# Mutating a minibinder against UPF0102 protein CEN88_357

The binder covered a surface of the bacterial UPF0102 protein CEN88_357 formed mainly by a helix, the strand segment following it and the loop between them. The starting design, an 81-residue minibinder, presented three strands and a loop to this surface.

Target sequence: MGDARKILGFRGEKRAVQFLVRKNYQILDQNLRLKFGEIDILAADGDDIVIVEVKTKTGDEMGNPLEQIDKKKRKKLLLLAREIYRLYPDRNIRIDAIGIEDNKIDHIKNAVGFE

Starting binder sequence: QVDPDKYKMNFAPRGGGKKMLVVVVIDEDATPEERDEIVEEAIKKVKEFAKKNGIDDEDLIKKLEKEIKENKEADVIIINV

Predicted structure:
Amino acid sequence: MGDARKILGFRGEKRAVQFLVRKNYQILDQNLRLKFGEIDILAADGDDIVIVEVKTKTGDEMGNPLEQIDKKKRKKLLLLAREIYRLYPDRNIRIDAIGIEDNKIDHIKNAVGFE
Amino acid sequence: QVDPDKYKMNFAPRGGGKKMLVVVVIDEDATPEERDEIVEEAIKKVKEFAKKNGIDDEDLIKKLEKEIKENKEADVIIINV
């Protein structure tokens, strides 16, 4: 069961990478481990540096990607964004979510706001 | 020679510049000949990118070349070495 969940997550992240590259994002890293956690995909969208959280949907209980990012995860993503800002201090940092469900990809820009 | 709409490529240095992330996205309608040409172009660009970024590890570059060639039938090639 643990292996099946890893395989599903890997396939979802691969599909998210493909989706982003087709939208002309530059992929900077995958599964980037930082002090406060791991970034699924780090990308550039023009001058924006984008932290991308990938969620693969399992069953009907999962909605859009924004609904799957609880308060604790949002706080962790904001801490990760501060770490990224130190690496790219002259760039805008954005946090997006990508939800993958079978044949559908939902991409939500600015899924976590700094404001 | 190869239609630029048939593929997209993305390269990034990793691990303080001693490793590379290679992403090649190939249109599902690419013919076997087009895939071979895209793969050769990817290998060429990996070598150019490595040179520009001070990555001169010949074993790493050979591994990248082998993995790109071995995955030429995939629509998405992601190699993290």
């Amino acid at each position: 069961m643990g292996d099946a969940r890893k395989i599903l997550g890997f396939r979802g992240e691969k599909r998210a990478v493909q989706f982003l590259v087709r939208k002309n994002y530059q992929i900077l890293d995958q599964n980037l481990r930082l002090k406060f956690g791991e970034i699924d995909i780090l990308a550039a969208d023009g001058d924006d540096i984008v932290i991308v959280e990938v969620k693969t949907k399992t069953g009907d209980e999962m909605g859009n990607p924004l609904e799957q990012i609880d308060k604790k995860k949002r706080k962790k993503l904001l801490l990760l964004a501060r770490e990224i800002y130190r690496l790219y201090p002259d760039r805008n940092i954005r946090i997006d979510a990508i939800g993958i469900e079978d044949n559908k990809i939902d991409h939500i820009k600015n899924a976590v706001g700094f404001e | 020679q190869v239609d630029p709409d048939k593929y997209k490529m993305n390269f990034a240095p990793r691990g303080g510049g001693k490793k590379m992330l290679v992403v090649v996205v190939i249109d599902e309608d690419a013919t076997p000949e087009e895939r071979d040409e895209i793969v050769e172009e990817a290998i060429k660009k990996v070598k150019e990118f490595a040179k520009k970024n001070g990555i001169d590890d010949e074993d790493l570059i050979k591994k990248l070349e082998k993995e790109i060639k071995e995955n030429k039938e995939a629509d998405v090639i992601i190699i993290n070495v």

All structures and binding outcomes were derived from computed models rather than measured. Each variant was compared with the parent sequence, the best design at that point, and its mutations were carried forward only where stated.

## A12S + V76F

With A12S + V76F, predicted binding suffered severely. Binder Ala12 had rested against target Leu28, and binder Val76 against Lys14 and Gln18 of the target helix. The variant could not be placed reliably, so neither the polar serine nor the bulky phenylalanine could be singled out.

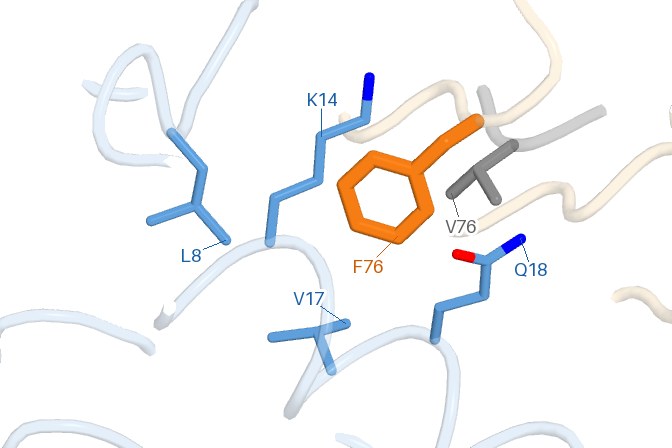
V76F near target Leu8, Lys14, Val17 and Gln18, with the old side chain gray, the new one orange and target residues blue. Only one of the repeated predictions is pictured each time, with dashes for its possible hydrogen bonds; the text counts only contacts that most of the models share.

## F11P + V76L

Owing to F11P + V76L, the modelled complex weakened greatly. Binder Phe11 had only grazed target Gln26, and no dependable arrangement emerged. Proline lacks a backbone NH and may have disrupted the first strand, although leucine might also have fitted poorly against the target helix.

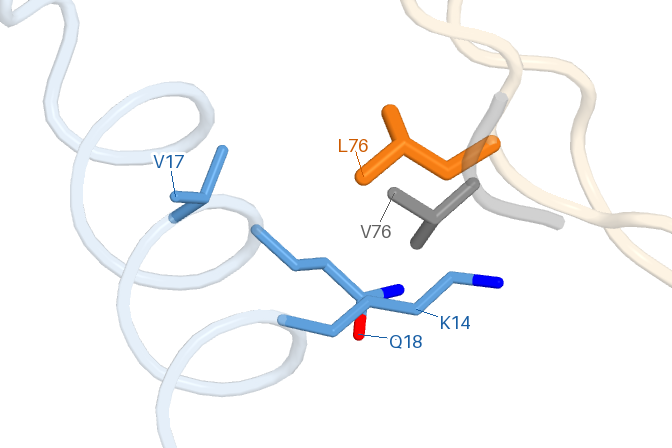
V76L overlaid on the parent's pose, with target Lys14, Val17 and Gln18.

## L21M + I26E

L21M + I26E was predicted to be highly detrimental to binding. In the binder's second strand, Leu21 had lain against target Ile27 and Asp29, while Ile26 scarcely reached target Arg22. Glutamate offered a charge complementary to that arginine, yet the variant's position remained uncertain.

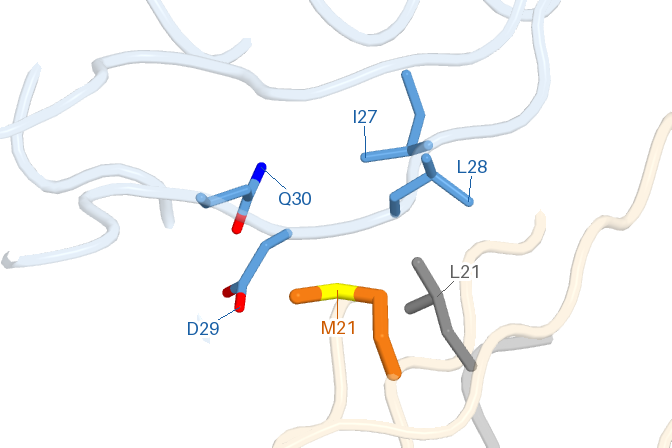
L21M with target Ile27, Leu28, Asp29 and Gln30.

## I26W + V76D

The I26W + V76D variant was expected to bind less avidly than the parent sequence. Binder Asp76 lost target Lys14 but formed a salt bridge with target Arg22, which also hydrogen-bonded to the backbone of binder Trp26. Binder Val23 gained target Val21, while binder Arg14 and Leu21 lost packing against target Asp29. The gains along the helix apparently did not offset the losses.

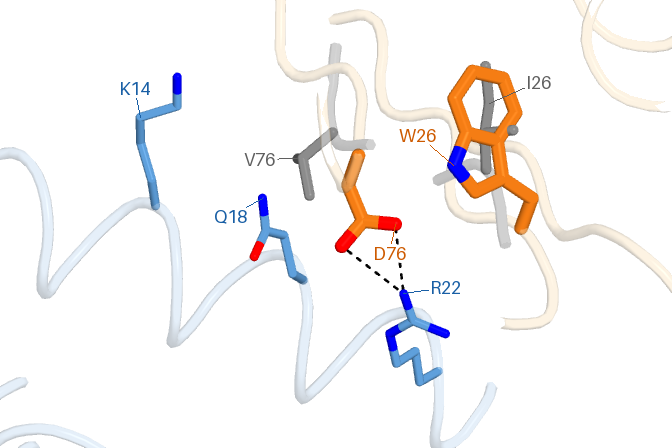
V76D and I26W with target Lys14, Gln18 and Arg22.

## L21V + I26G

For L21V + I26G, predicted binding went down sharply, and no reliable complex was obtained. Valine may have been too short to reach target Ile27 and Asp29 as leucine had, while the flexible glycine may have loosened the binder's second strand.

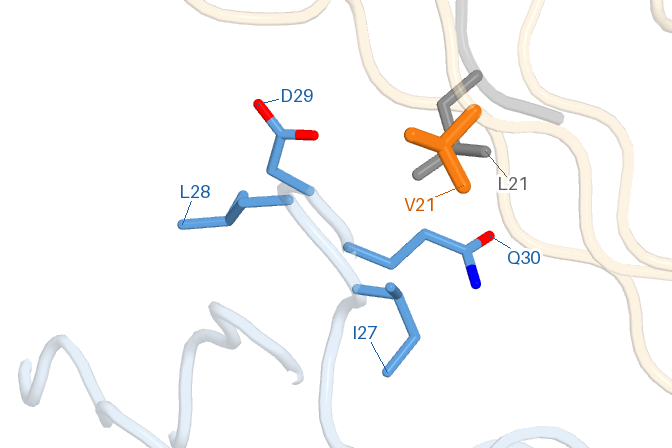
L21V with target Ile27, Leu28, Asp29 and Gln30.

## P13L + V25I

With P13L + V25I, predicted binding was essentially unaffected. Binder Leu13, like the proline, only brushed target Leu28. Binder Ile25 kept the valine's contacts with target Gln18 and Val21 but lost Arg22, while binder Asn10 gained a hydrogen bond to target Gln26. The parent sequence was retained.

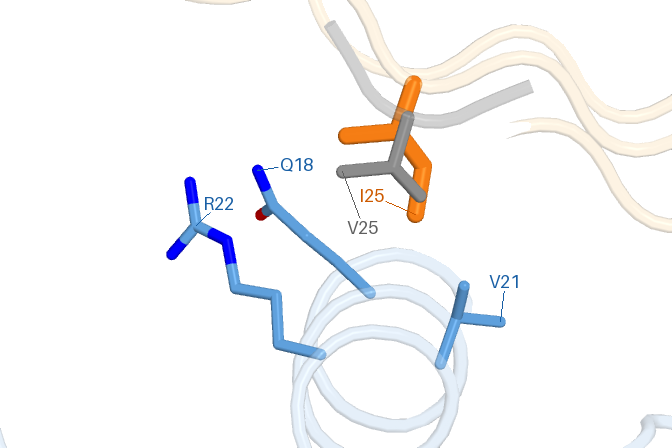
V25I with target Gln18, Val21 and Arg22.

## K8I + R14D

Owing to K8I + R14D, the computed complex weakened greatly. Binder Lys8 had lain along target Val21 and Arg22 and hydrogen-bonded to Asn24, and binder Arg14 had formed a salt bridge with target Asp29. The variant's placement was unresolved, but isoleucine cannot make that hydrogen bond, and aspartate would probably repel Asp29.

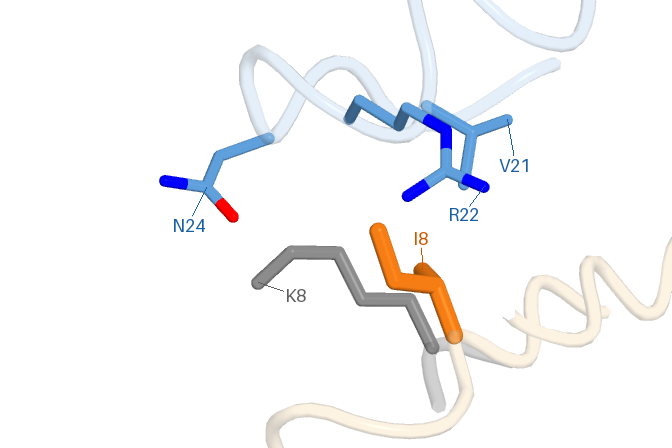
K8I with target Val21, Arg22 and Asn24.

## D75L + V76E

Applied to this binder, D75L + V76E was predicted to be detrimental. Binder Asp75 had made only marginal contact with target Gln18, and the variant lacked a trustworthy model. As with the earlier aspartate, a charge at position 76 may have substituted poorly for valine's compact nonpolar contact.

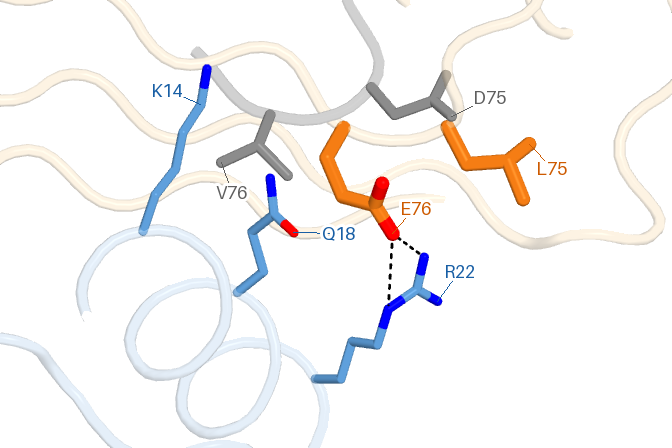
V76E and D75L with target Lys14, Gln18 and Arg22.

## I68L + I78S

The I68L + I78S variant was expected to bind more avidly than the parent sequence. Binder Ser78 exchanged isoleucine's packing against target Lys14 and Val17 for a hydrogen bond to target Gln30, whose backbone also bonded to binder Asn80. Binder Arg14 lost packing against target Asp29 but kept its salt bridge. Position 68, in a binder helix, made no persistent target contact with either residue, so any contribution was presumably indirect. Both mutations were carried forward.

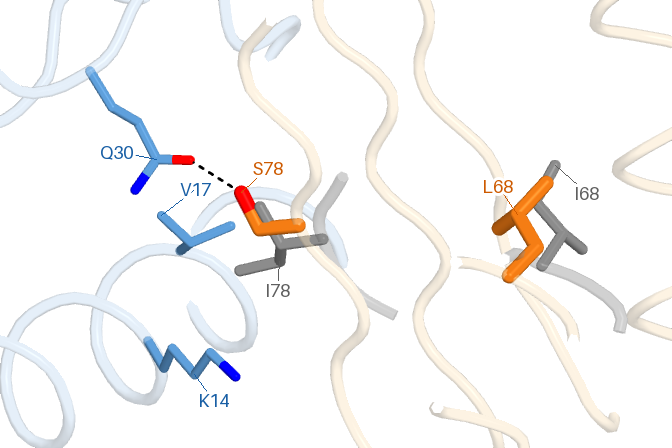
I78S and I68L with target Lys14, Val17 and Gln30.

## A12L + R14M

For A12L + R14M, predicted binding dropped steeply, and the binder could not be positioned with confidence. Methionine could not preserve the salt bridge to target Asp29, and leucine may have crowded target Leu28, where alanine had fitted.

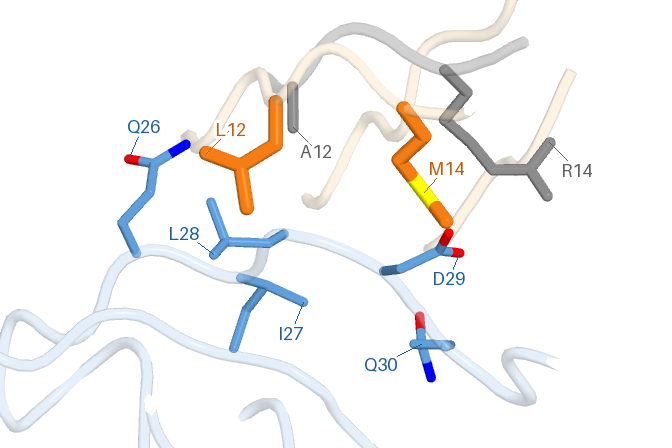
A12L and R14M overlaid on the parent's pose, with target Gln26 through Gln30.

## G15I + V23I

With G15I + V23I, predicted binding improved. Binder Gly15 had made no lasting contact, whereas Ile15 reached target Leu32 and formed a backbone hydrogen bond with target Asp29. Binder Ile23 kept target Val17 and added Ile27, and binder Arg14 regained packing against Asp29. The added nonpolar contact plausibly outweighed the loss of binder Asn10's packing against target Gln26 and of binder Asn80's hydrogen bond. Both mutations were carried forward.

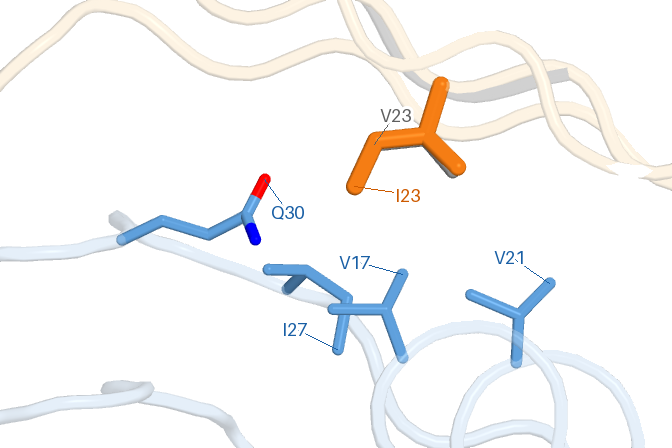
V23I with target Val17, Val21, Ile27 and Gln30.

## I23L + N80D

Owing to I23L + N80D, the modelled complex weakened greatly, leaving no reliable binding geometry. Leucine branches farther from the backbone than isoleucine and may have fitted target Val17 and Ile27 less well. Aspartate also introduced a charge where binder Asn80 had lightly touched target Gln30.

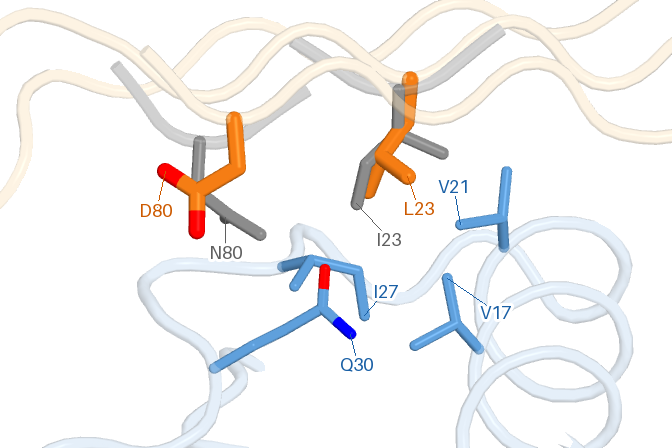
I23L and N80D with target Val17, Val21, Ile27 and Gln30.

## I15V + L21Y

I15V + L21Y was predicted to be strongly detrimental to binding. Binder Val15 still met target Leu32 but lost the backbone hydrogen bond to target Asp29. Binder Tyr21 kept leucine's contacts, added target Leu28 and Gln30, and hydrogen-bonded to the latter, while binder Asn10 regained packing against target Gln26. The lost bond may have mattered, but these contacts did not explain so large a decline.

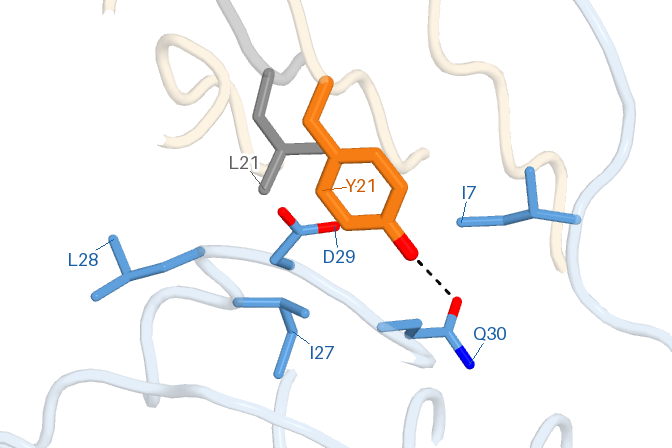
L21Y with target Ile7 and Ile27 through Gln30.

## K8M + I23A

The K8M + I23A variant was expected to bind far less avidly than the parent sequence. Its location on the target was uncertain. Methionine lacks the amino group with which lysine could bond to target Asn24, and alanine probably left a gap beside target Val17 and Ile27.

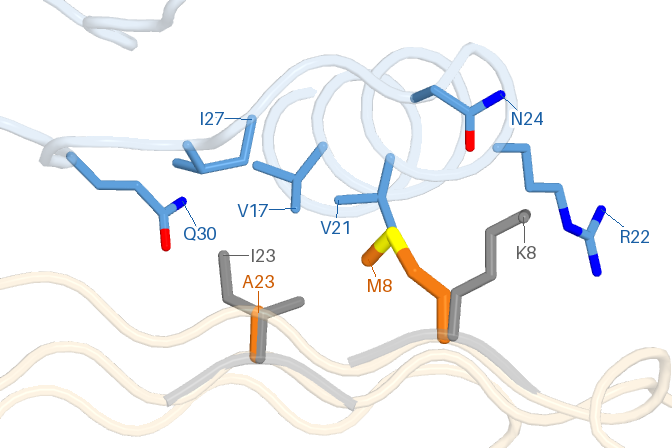
K8M and I23A overlaid on the parent's pose, with target Val17, Val21, Arg22, Asn24, Ile27 and Gln30.

## L21M + V25A

For L21M + V25A, predicted binding fell sharply. Binder Met21 shifted from target Ile27 toward Gln30, and binder Ala25 lost target Gln18 and hardly reached Val21 and Arg22. The binder's loop also lost Arg14's packing and Ile15's backbone bond with target Asp29. New contacts from binder Asn10 and Ala12 to target Gln26 apparently could not compensate.

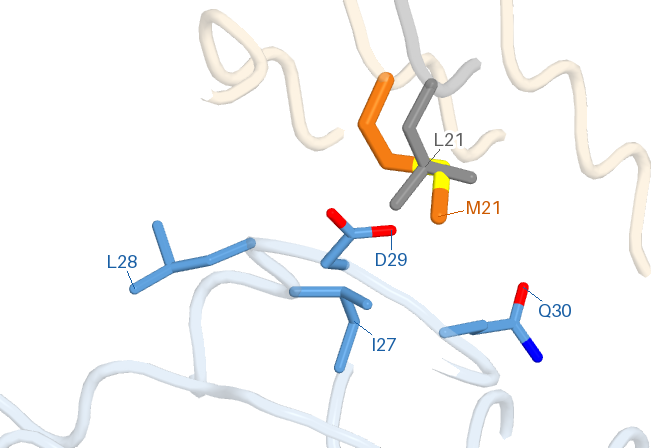
L21M with target Ile27, Leu28, Asp29 and Gln30.

## S78I + N80Q

With S78I + N80Q, predicted binding improved. The restored binder Ile78 gave up serine's hydrogen bond and again met target Lys14 and Val17. Binder Gln80, longer than asparagine, hydrogen-bonded to the backbone of target Gln30, and binder Ile15 gained packing against target Asp29. The pair seemingly let the third strand hold both the helix and Gln30. Both mutations were carried forward.

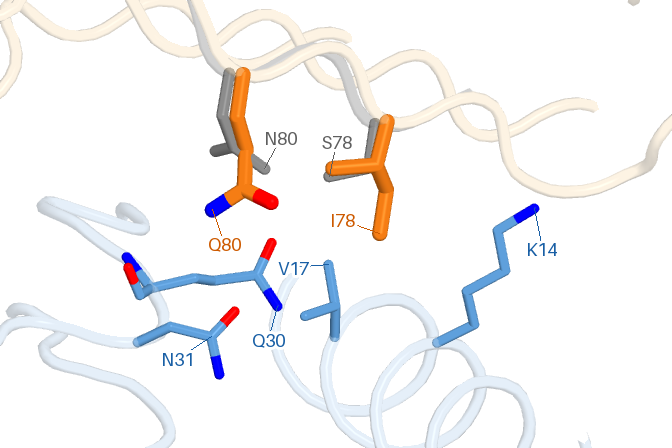
S78I and N80Q with target Lys14, Val17, Gln30 and Asn31.

## N10M + I15V

Owing to N10M + I15V, the computed complex weakened greatly. Binder Met10 touched target Val21, Gln26 and Ile27 but lost asparagine's hydrogen bonds to Gln26 and the Ile27 backbone. Binder Val15 kept target Leu32 but lost Asp29. Binder Phe11 lost its backbone bond to Gln26, and binder Lys8 and Val25 lost target Arg22 and Gln18, respectively. Nonpolar contact evidently did not replace the hydrogen bonds along the target strand.

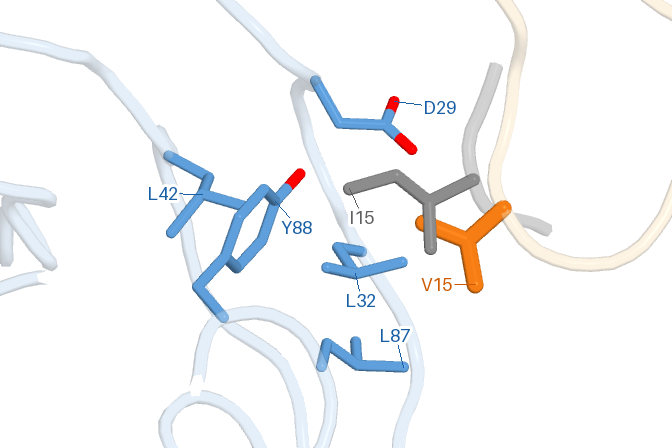
I15V with target Asp29, Leu32, Leu42, Leu87 and Tyr88.

## Final design and target preferences

The best design was the S78I + N80Q variant, which differed from the start by G15I + V23I + I68L + N80Q. It was predicted to bind far better than the start, with a confidently modelled interface.

Final binder sequence: QVDPDKYKMNFAPRIGGKKMLVIVVIDEDATPEERDEIVEEAIKKVKEFAKKNGIDDEDLIKKLEKELKENKEADVIIIQV

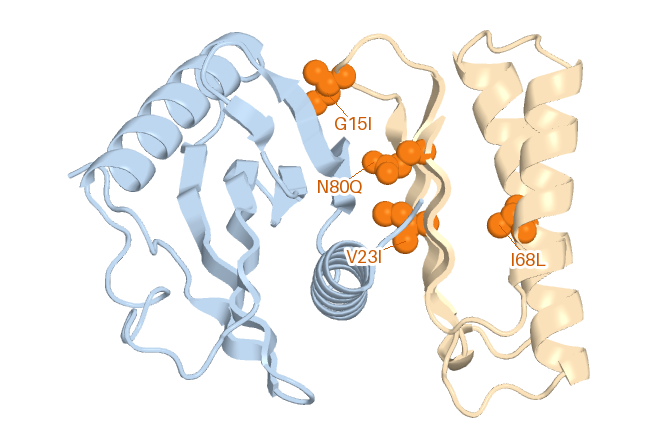
The final complex, with the target pale blue, the binder pale orange and side chains differing from the start as orange spheres.

Because mutations came in pairs, individual preferences remained inferences. The predictions favored aliphatic binder side chains over the target helix and neighboring Ile27: leucine at 21, isoleucine at 23, valine or isoleucine at 25, valine at 76, and isoleucine at 78 when paired with Gln80. Along the target's loop and strand, they favored polar partners: binder Lys8 for Asn24, Asn10 for Gln26 and Ile27, Arg14 for Asp29, and Gln80 for the Gln30 backbone. A small binder Ala12 suited target Leu28, and binder Ile15 linked target Asp29 and Leu32.

The predictions disfavored variants that removed the polar groups at binder positions 8, 10 or 14, placed proline at 11, shortened Ile15 to valine, or put alanine at 23 or 25. Every variant replacing binder Leu21 or Val76 also fared worse, even when it gained a hydrogen bond or salt bridge.